Scientist: The target is a MIP18 family-like domain-containing protein from the Patescibacteria group: MSPKKKSLEDQIRTKLKLVLDPELGVSILDLGLIYEIVTDKEGVCLITMTLTTIGCPLFAQIQKEVEDRVMEIPAINEVKIELTFDPPWTIDKMTEEAKIQLGLD

The starting nanobody, numbered sequentially along its chain, is: EVQLVESGGGVVQPGGSLRLSCAASGFTIRGRILYWYRQAAGIERELIASINKNDIETYVDSVKGRFTISRDNSENTMYLQMNSLRAEDTGLYYCAALGIRNDQLVTYWGQGTLVTVSS

This is the structural model for those sequences.
């Protein structure tokens, strides 16, 4: 894919950059919580994601914000979110910038 | 052994003030993200305030302007100053700290201190 044209996935990732973890204050994209993004020709977006801890009580809040932000994209008609813990999340999934922001490096 | 111990809870009238303390041992609070949570009876534990490594404070709307989180690195202790207390502030107050263990984020929790705002 040419880096000079924004794909639908790139547009979705730009939106996900705006969704912050409420406890960490870092975007869910920079935390490495997004494992896969799949779109179909009907405009259905399936996002496979994880959490930093199993059973996070804030998932519903994060889910709503993801849905709201991604639905801002005109080509998207529906957002589905699949939560997984396989593979388990580790701090190595964070961007280096996120680790620095959190004082973990 | 990592430990957080809250103190300073008690009974106070509406409009009153309390200062909660959270003494840390087994780790240093310098450069860590620190939190205060509260839990009212029958409700899930709620994050109400945080302070990051650069001492930037964040608050939920219900406490903004009334509560202040702070830390004293020399005493390895953090605080929650609570002013203009209301009945709905009644609950167990927990301090917490973000850490790393075995390549995972962990949250270290205190045992809680009870705040009762009685009319």

Colleague: All structures and effects here are computed predictions, which real binding may not follow.

Scientist: The first design combines binder swaps Y35E in CDR1 and D103E in CDR3. Y35 rests against target E23 and hydrogen-bonds to its backbone, while D103 pairs backbone to backbone with target I91, near D92. What happens?

Colleague: Predicted affinity is far lower, and no reliable pose emerges. Replacing a ring with an acid beside target E23 may cause repulsion, though neither swap is isolated.

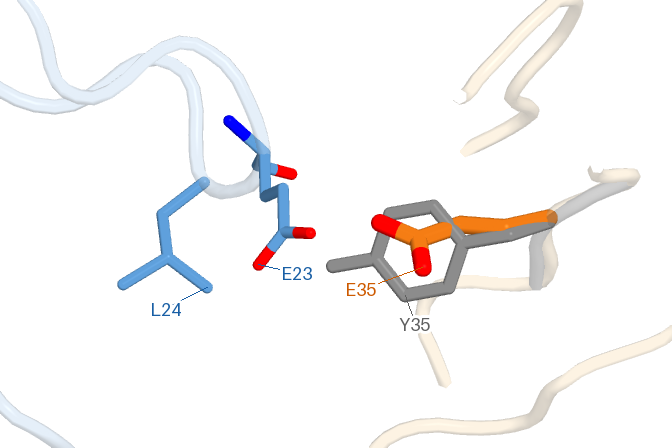
Y35E overlaid on the earlier pose near target E23 and L24, with the old side chain gray, the new orange and target residues blue. Dashes in these pictures mark polar contacts in a single prediction; some don't hold up in repeat predictions, and the text doesn't count them.

Scientist: What about D103I alone, removing the negative charge near target D92?

Colleague: It is predicted to weaken binding. The pose is uncertain, but a hydrophobic side chain may suit this polar spot poorly.

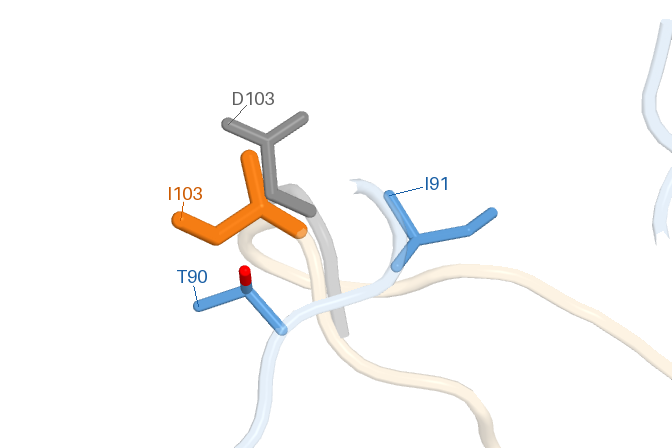
D103I with target T90 and I91.

Scientist: Next come I33L and L105F. In CDR1, I33 touches target L102; in CDR3, L105 nestles among target T52, W89, I91 and M94.

Colleague: The pair is predicted to be very harmful. Without a dependable pose, contacts cannot say which swap is responsible.

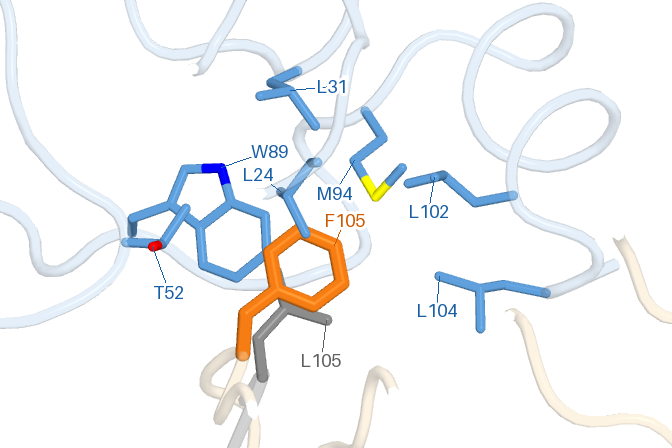
L105F amid target L24, T52, W89 and M94.

Scientist: And tyrosines at those same contacts, I33Y and L105Y?

Colleague: Predicted affinity is again much lower, with the binder's placement unclear. Large rings bearing hydroxyls may fit badly at one or both of these mostly nonpolar sites.

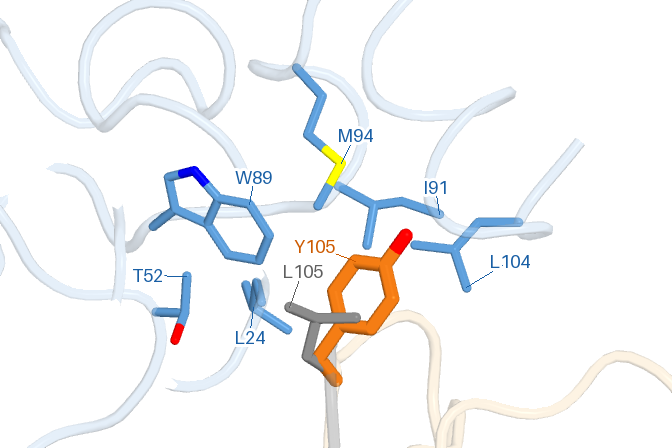
L105Y overlaid on the earlier pose, with target T52, W89, I91 and M94.

Scientist: L98 in CDR3 leans on target L24. How does L98I fare?

Colleague: It is predicted to weaken binding greatly, leaving no trustworthy pose. Isoleucine is similarly hydrophobic but branches nearer the backbone, so shape probably matters.

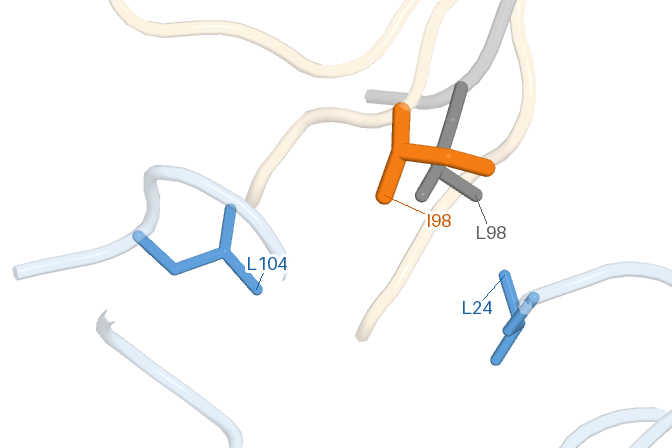
L98I with target L24 and L104.

Scientist: Take K53H with L105H. K53 in CDR2 hydrogen-bonds to the backbone of target I100 and touches G103, while binder L105 occupies the patch around target W89.

Colleague: Together they are predicted to be very harmful. The pose is unresolved; polar histidine may suit that greasy patch poorly, but either swap could contribute.

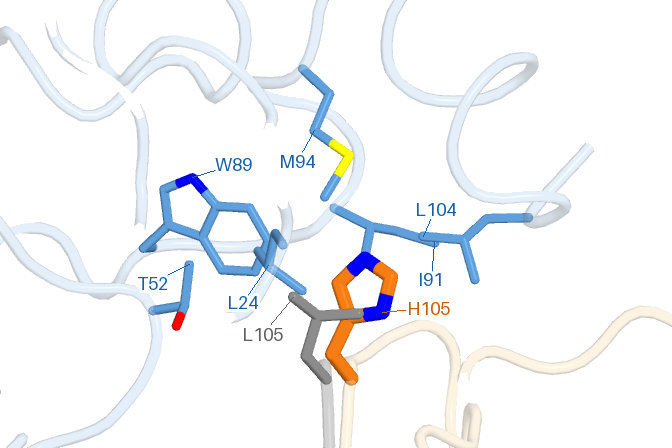
L105H overlaid on the earlier pose, with target T52, W89, I91 and M94.

Scientist: What of I100V with D103K? Binder I100, in CDR3, contacts target I91 and L104, and binder D103 lies near the like charge of target D92.

Colleague: Predicted affinity is higher, and this design replaces the start as the running best. V100 retains both contacts, while K103 keeps the backbone bond and forms a salt bridge with target D92. Turning repulsion into attraction is a plausible reason, although valine's share is unknown.

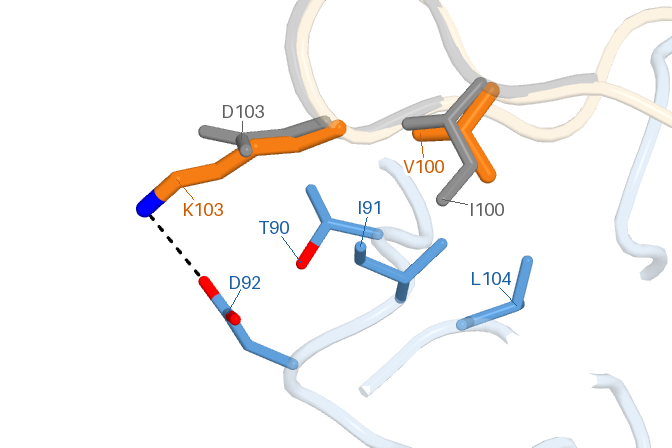
D103K and I100V with target T90, I91, D92 and L104.

Scientist: In that design, L105 touches target L24, T52, W89 and I91. What does L105F do alone?

Colleague: It is predicted to be harmless but no improvement, so leucine stays. The ring gives up target I91 and reaches M94, L102 and L104, perhaps an even trade. That casts suspicion on I33L in the earlier pair, though the background differs.

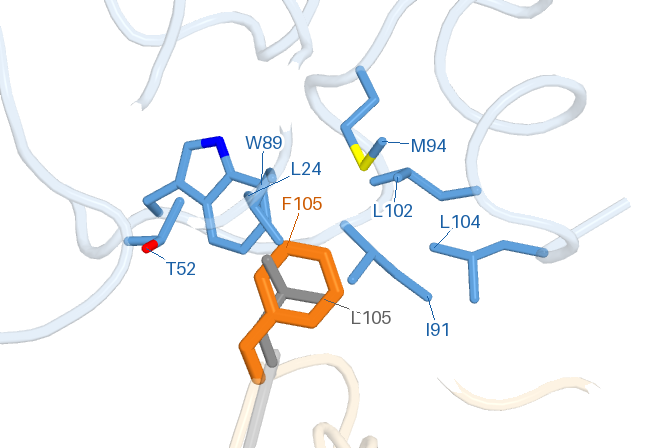
L105F among target L24, T52, W89, I91, M94, L102 and L104.

Scientist: Binder Q104, in CDR3, hydrogen-bonds to the backbone of target W89. What about Q104G?

Colleague: Predicted affinity is lower. Glycine only grazes target I91, although binder K103 picks up target T90. The lost bond and a floppier loop may both count.

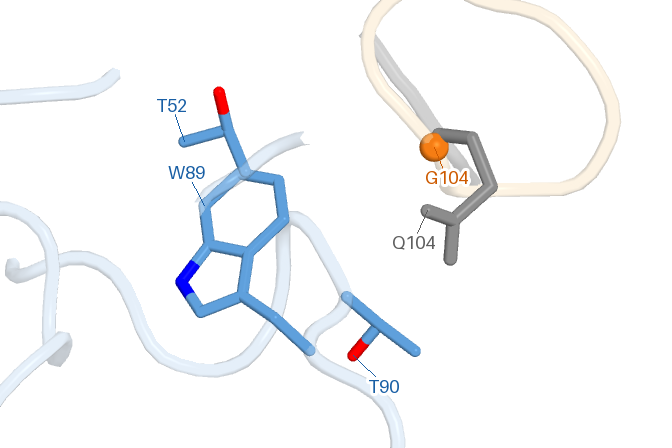
Q104G with target T52, W89 and T90.

Scientist: How does L98I, at the contact with target L24, behave in this running best?

Colleague: It is predicted to be harmful here too. I98 still reaches target L24, but binder L105 no longer does, suggesting that the altered branching disturbs neighboring packing.

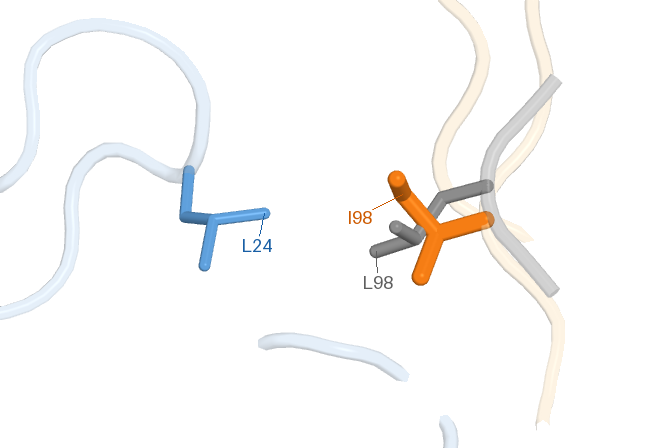
L98I beside target L24.

Scientist: Now R32Y with Q104E. R32 in CDR1 has no consistent target contact, and Q104 has its bond to target W89.

Colleague: This design is predicted to weaken binding sharply, and its pose is unreliable. Glutamate lacks glutamine's hydrogen-bond donor, which might matter, but R32Y could also be responsible.

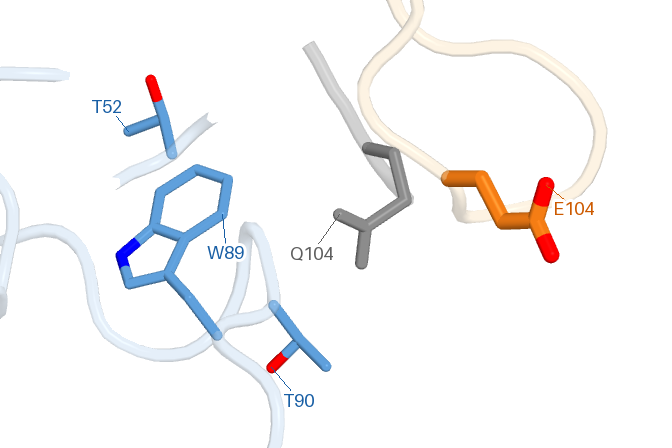
Q104E with target T52, W89 and T90.

Scientist: L105V shortens the side chain lying among target L24, T52, W89 and I91. What follows?

Colleague: Much lower predicted affinity, without a settled pose. Valine is probably too short to span a patch that leucine and phenylalanine both cover.

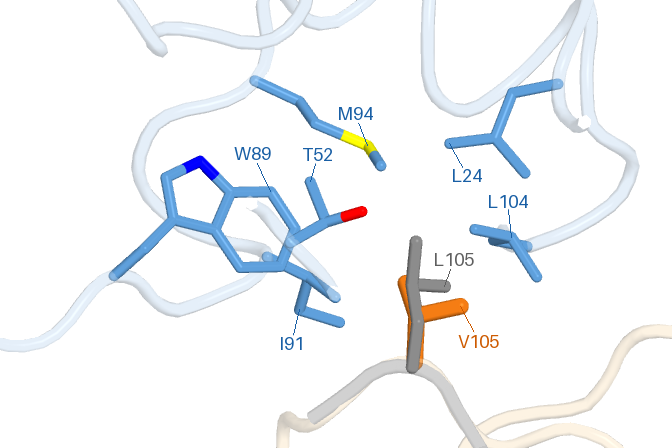
L105V amid target L24, T52, W89 and I91.

Scientist: Consider K53A with L98V. Here K53 bonds to the backbone of target I100 and touches Q101, while L98 meets target L24.

Colleague: The combination is predicted to be very harmful. A53 merely brushes target Q101, V98 hardly reaches target L24 and L104, and binder L105 loses target L24. Smaller side chains may leave gaps at either site.

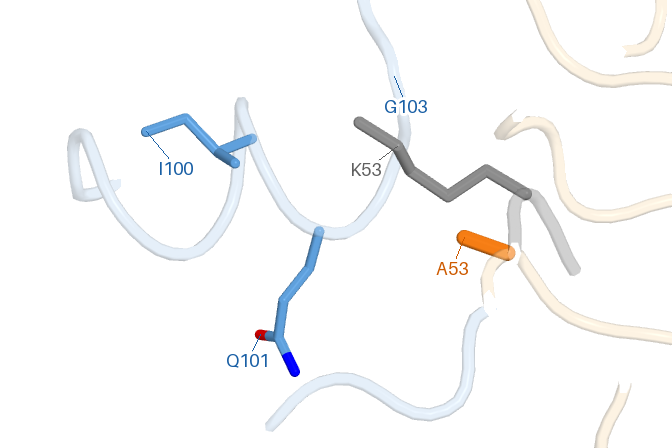
K53A with target I100, Q101 and G103.

Scientist: T107 in CDR3 makes no lasting contact with the target. What does T107F do?

Colleague: It is predicted to strengthen binding and joins the running best. The ring lies against target E23 and I54, and binder L105 now reaches I54 too. It seems to cover surface that threonine left unused.

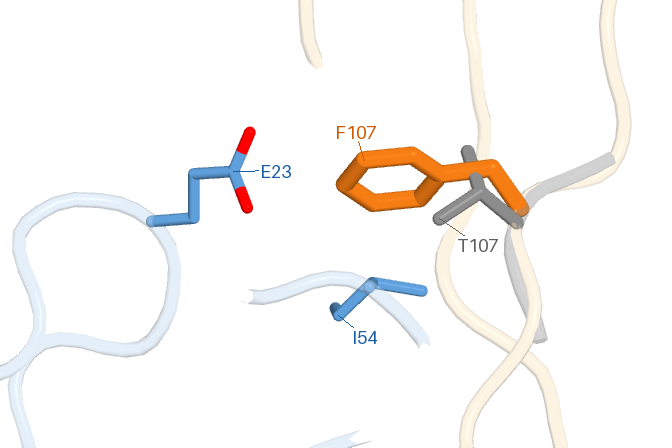
T107F with target E23 and I54.

Scientist: And Y35T, replacing the tyrosine that lies against target E23 and bonds to its backbone?

Colleague: Predicted affinity is far lower. T35 holds no stable contact, and binder L105 loses target L24. Threonine has a hydroxyl too, but apparently lacks the necessary reach.

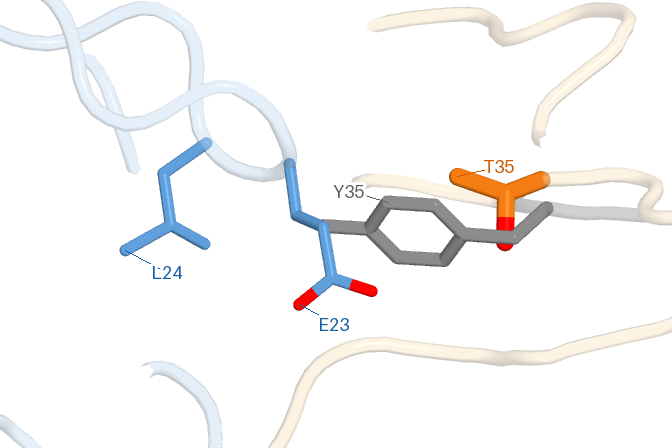
Y35T with target E23 and L24.

Scientist: Next, Q104R with F107L. Q104 now touches target T53 besides bonding to W89, and F107 covers target E23 and I54.

Colleague: They are predicted to weaken binding. R104 keeps the bond but loses target T53, while L107 keeps only target I54. Either loss of packing could explain it.

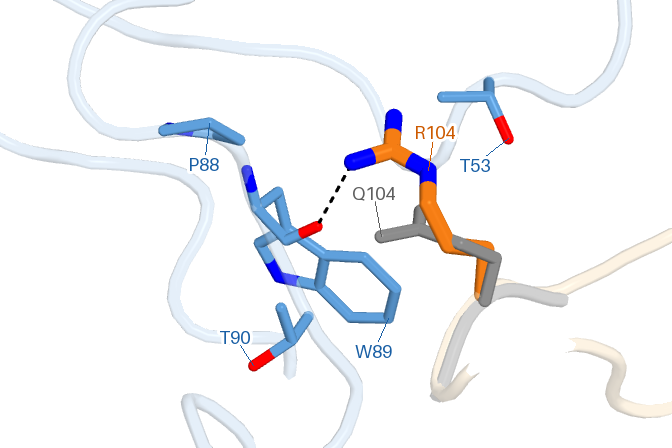
Q104R with target T53, P88, W89 and T90.

Scientist: What about K53H with K103I? K53 engages target I100 and Q101, while K103 has its backbone bond to target I91 and salt bridge to D92.

Colleague: Predicted affinity is much lower. H53 keeps lysine's contacts and adds target G103. I103 retains the backbone bond and touches target T90, but the salt bridge goes, and binder L105 and F107 both lose target I54. Those losses may be the cause, though the swaps act together.

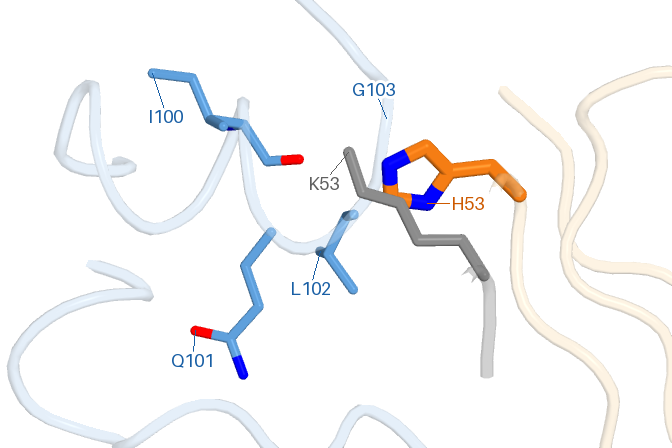
K53H with target I100, Q101, L102 and G103.

Scientist: And K103L alone, changing the partner of target D92?

Colleague: That is predicted to be harmful. Leucine touches target T90 and I91 and preserves the backbone bond, yet the salt bridge and the same contacts with target I54 disappear. Hydrophobic packing seems a poor substitute for charge pairing here.

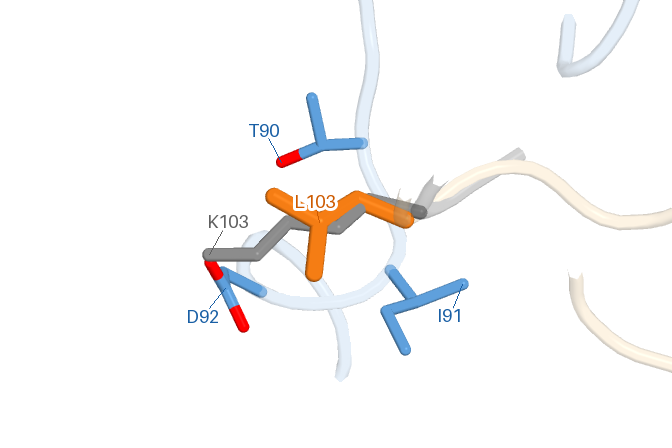
K103L with target T90, I91 and D92.

Scientist: K53I replaces the lysine that bonds to the backbone of target I100 and touches Q101. How does it fare?

Colleague: It is predicted to be helpful and is kept. I53 gives up the hydrogen bond and rests against target Q101 and G103. Perhaps nonpolar packing is worth more here than a bond that requires stripping water from a flexible, charged lysine.

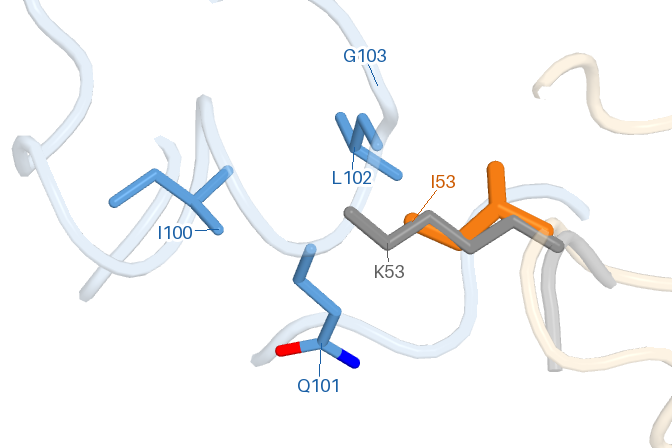
K53I with target I100, Q101, L102 and G103.

Scientist: Which design is best overall?

Colleague: The one carrying K53I, I100V, D103K and T107F, with a confidently modelled interface and far higher predicted affinity than the start: EVQLVESGGGVVQPGGSLRLSCAASGFTIRGRILYWYRQAAGIERELIASININDIETYVDSVKGRFTISRDNSENTMYLQMNSLRAEDTGLYYCAALGVRNKQLVFYWGQGTLVTVSS

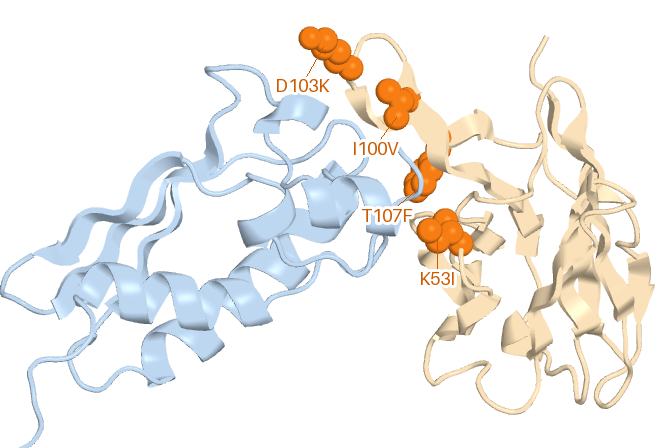
The final complex, with the target pale blue, the binder pale orange and side chains that differ from the start as orange spheres.

Scientist: So what does this target want from a binder?

Colleague: The predictions favor a well-fitted hydrophobic CDR3: leucine at 98 against target L24, leucine or phenylalanine at 105 beside target W89, and phenylalanine at 107 over target E23 and I54. Around it, they favor tyrosine at 35 and glutamine at 104 for bonds to the target backbone, lysine at 103 opposite target D92, and isoleucine at 53 against target Q101 and G103. Binder I33 and V100 touch target L102 and L104 respectively, and framework Y37 and L47 meet target E23, but their individual preferences remain untested.

The predictions argue against shortening 35, 104 or 105, branching near the backbone at 98, and placing a hydrophobic side chain at 103.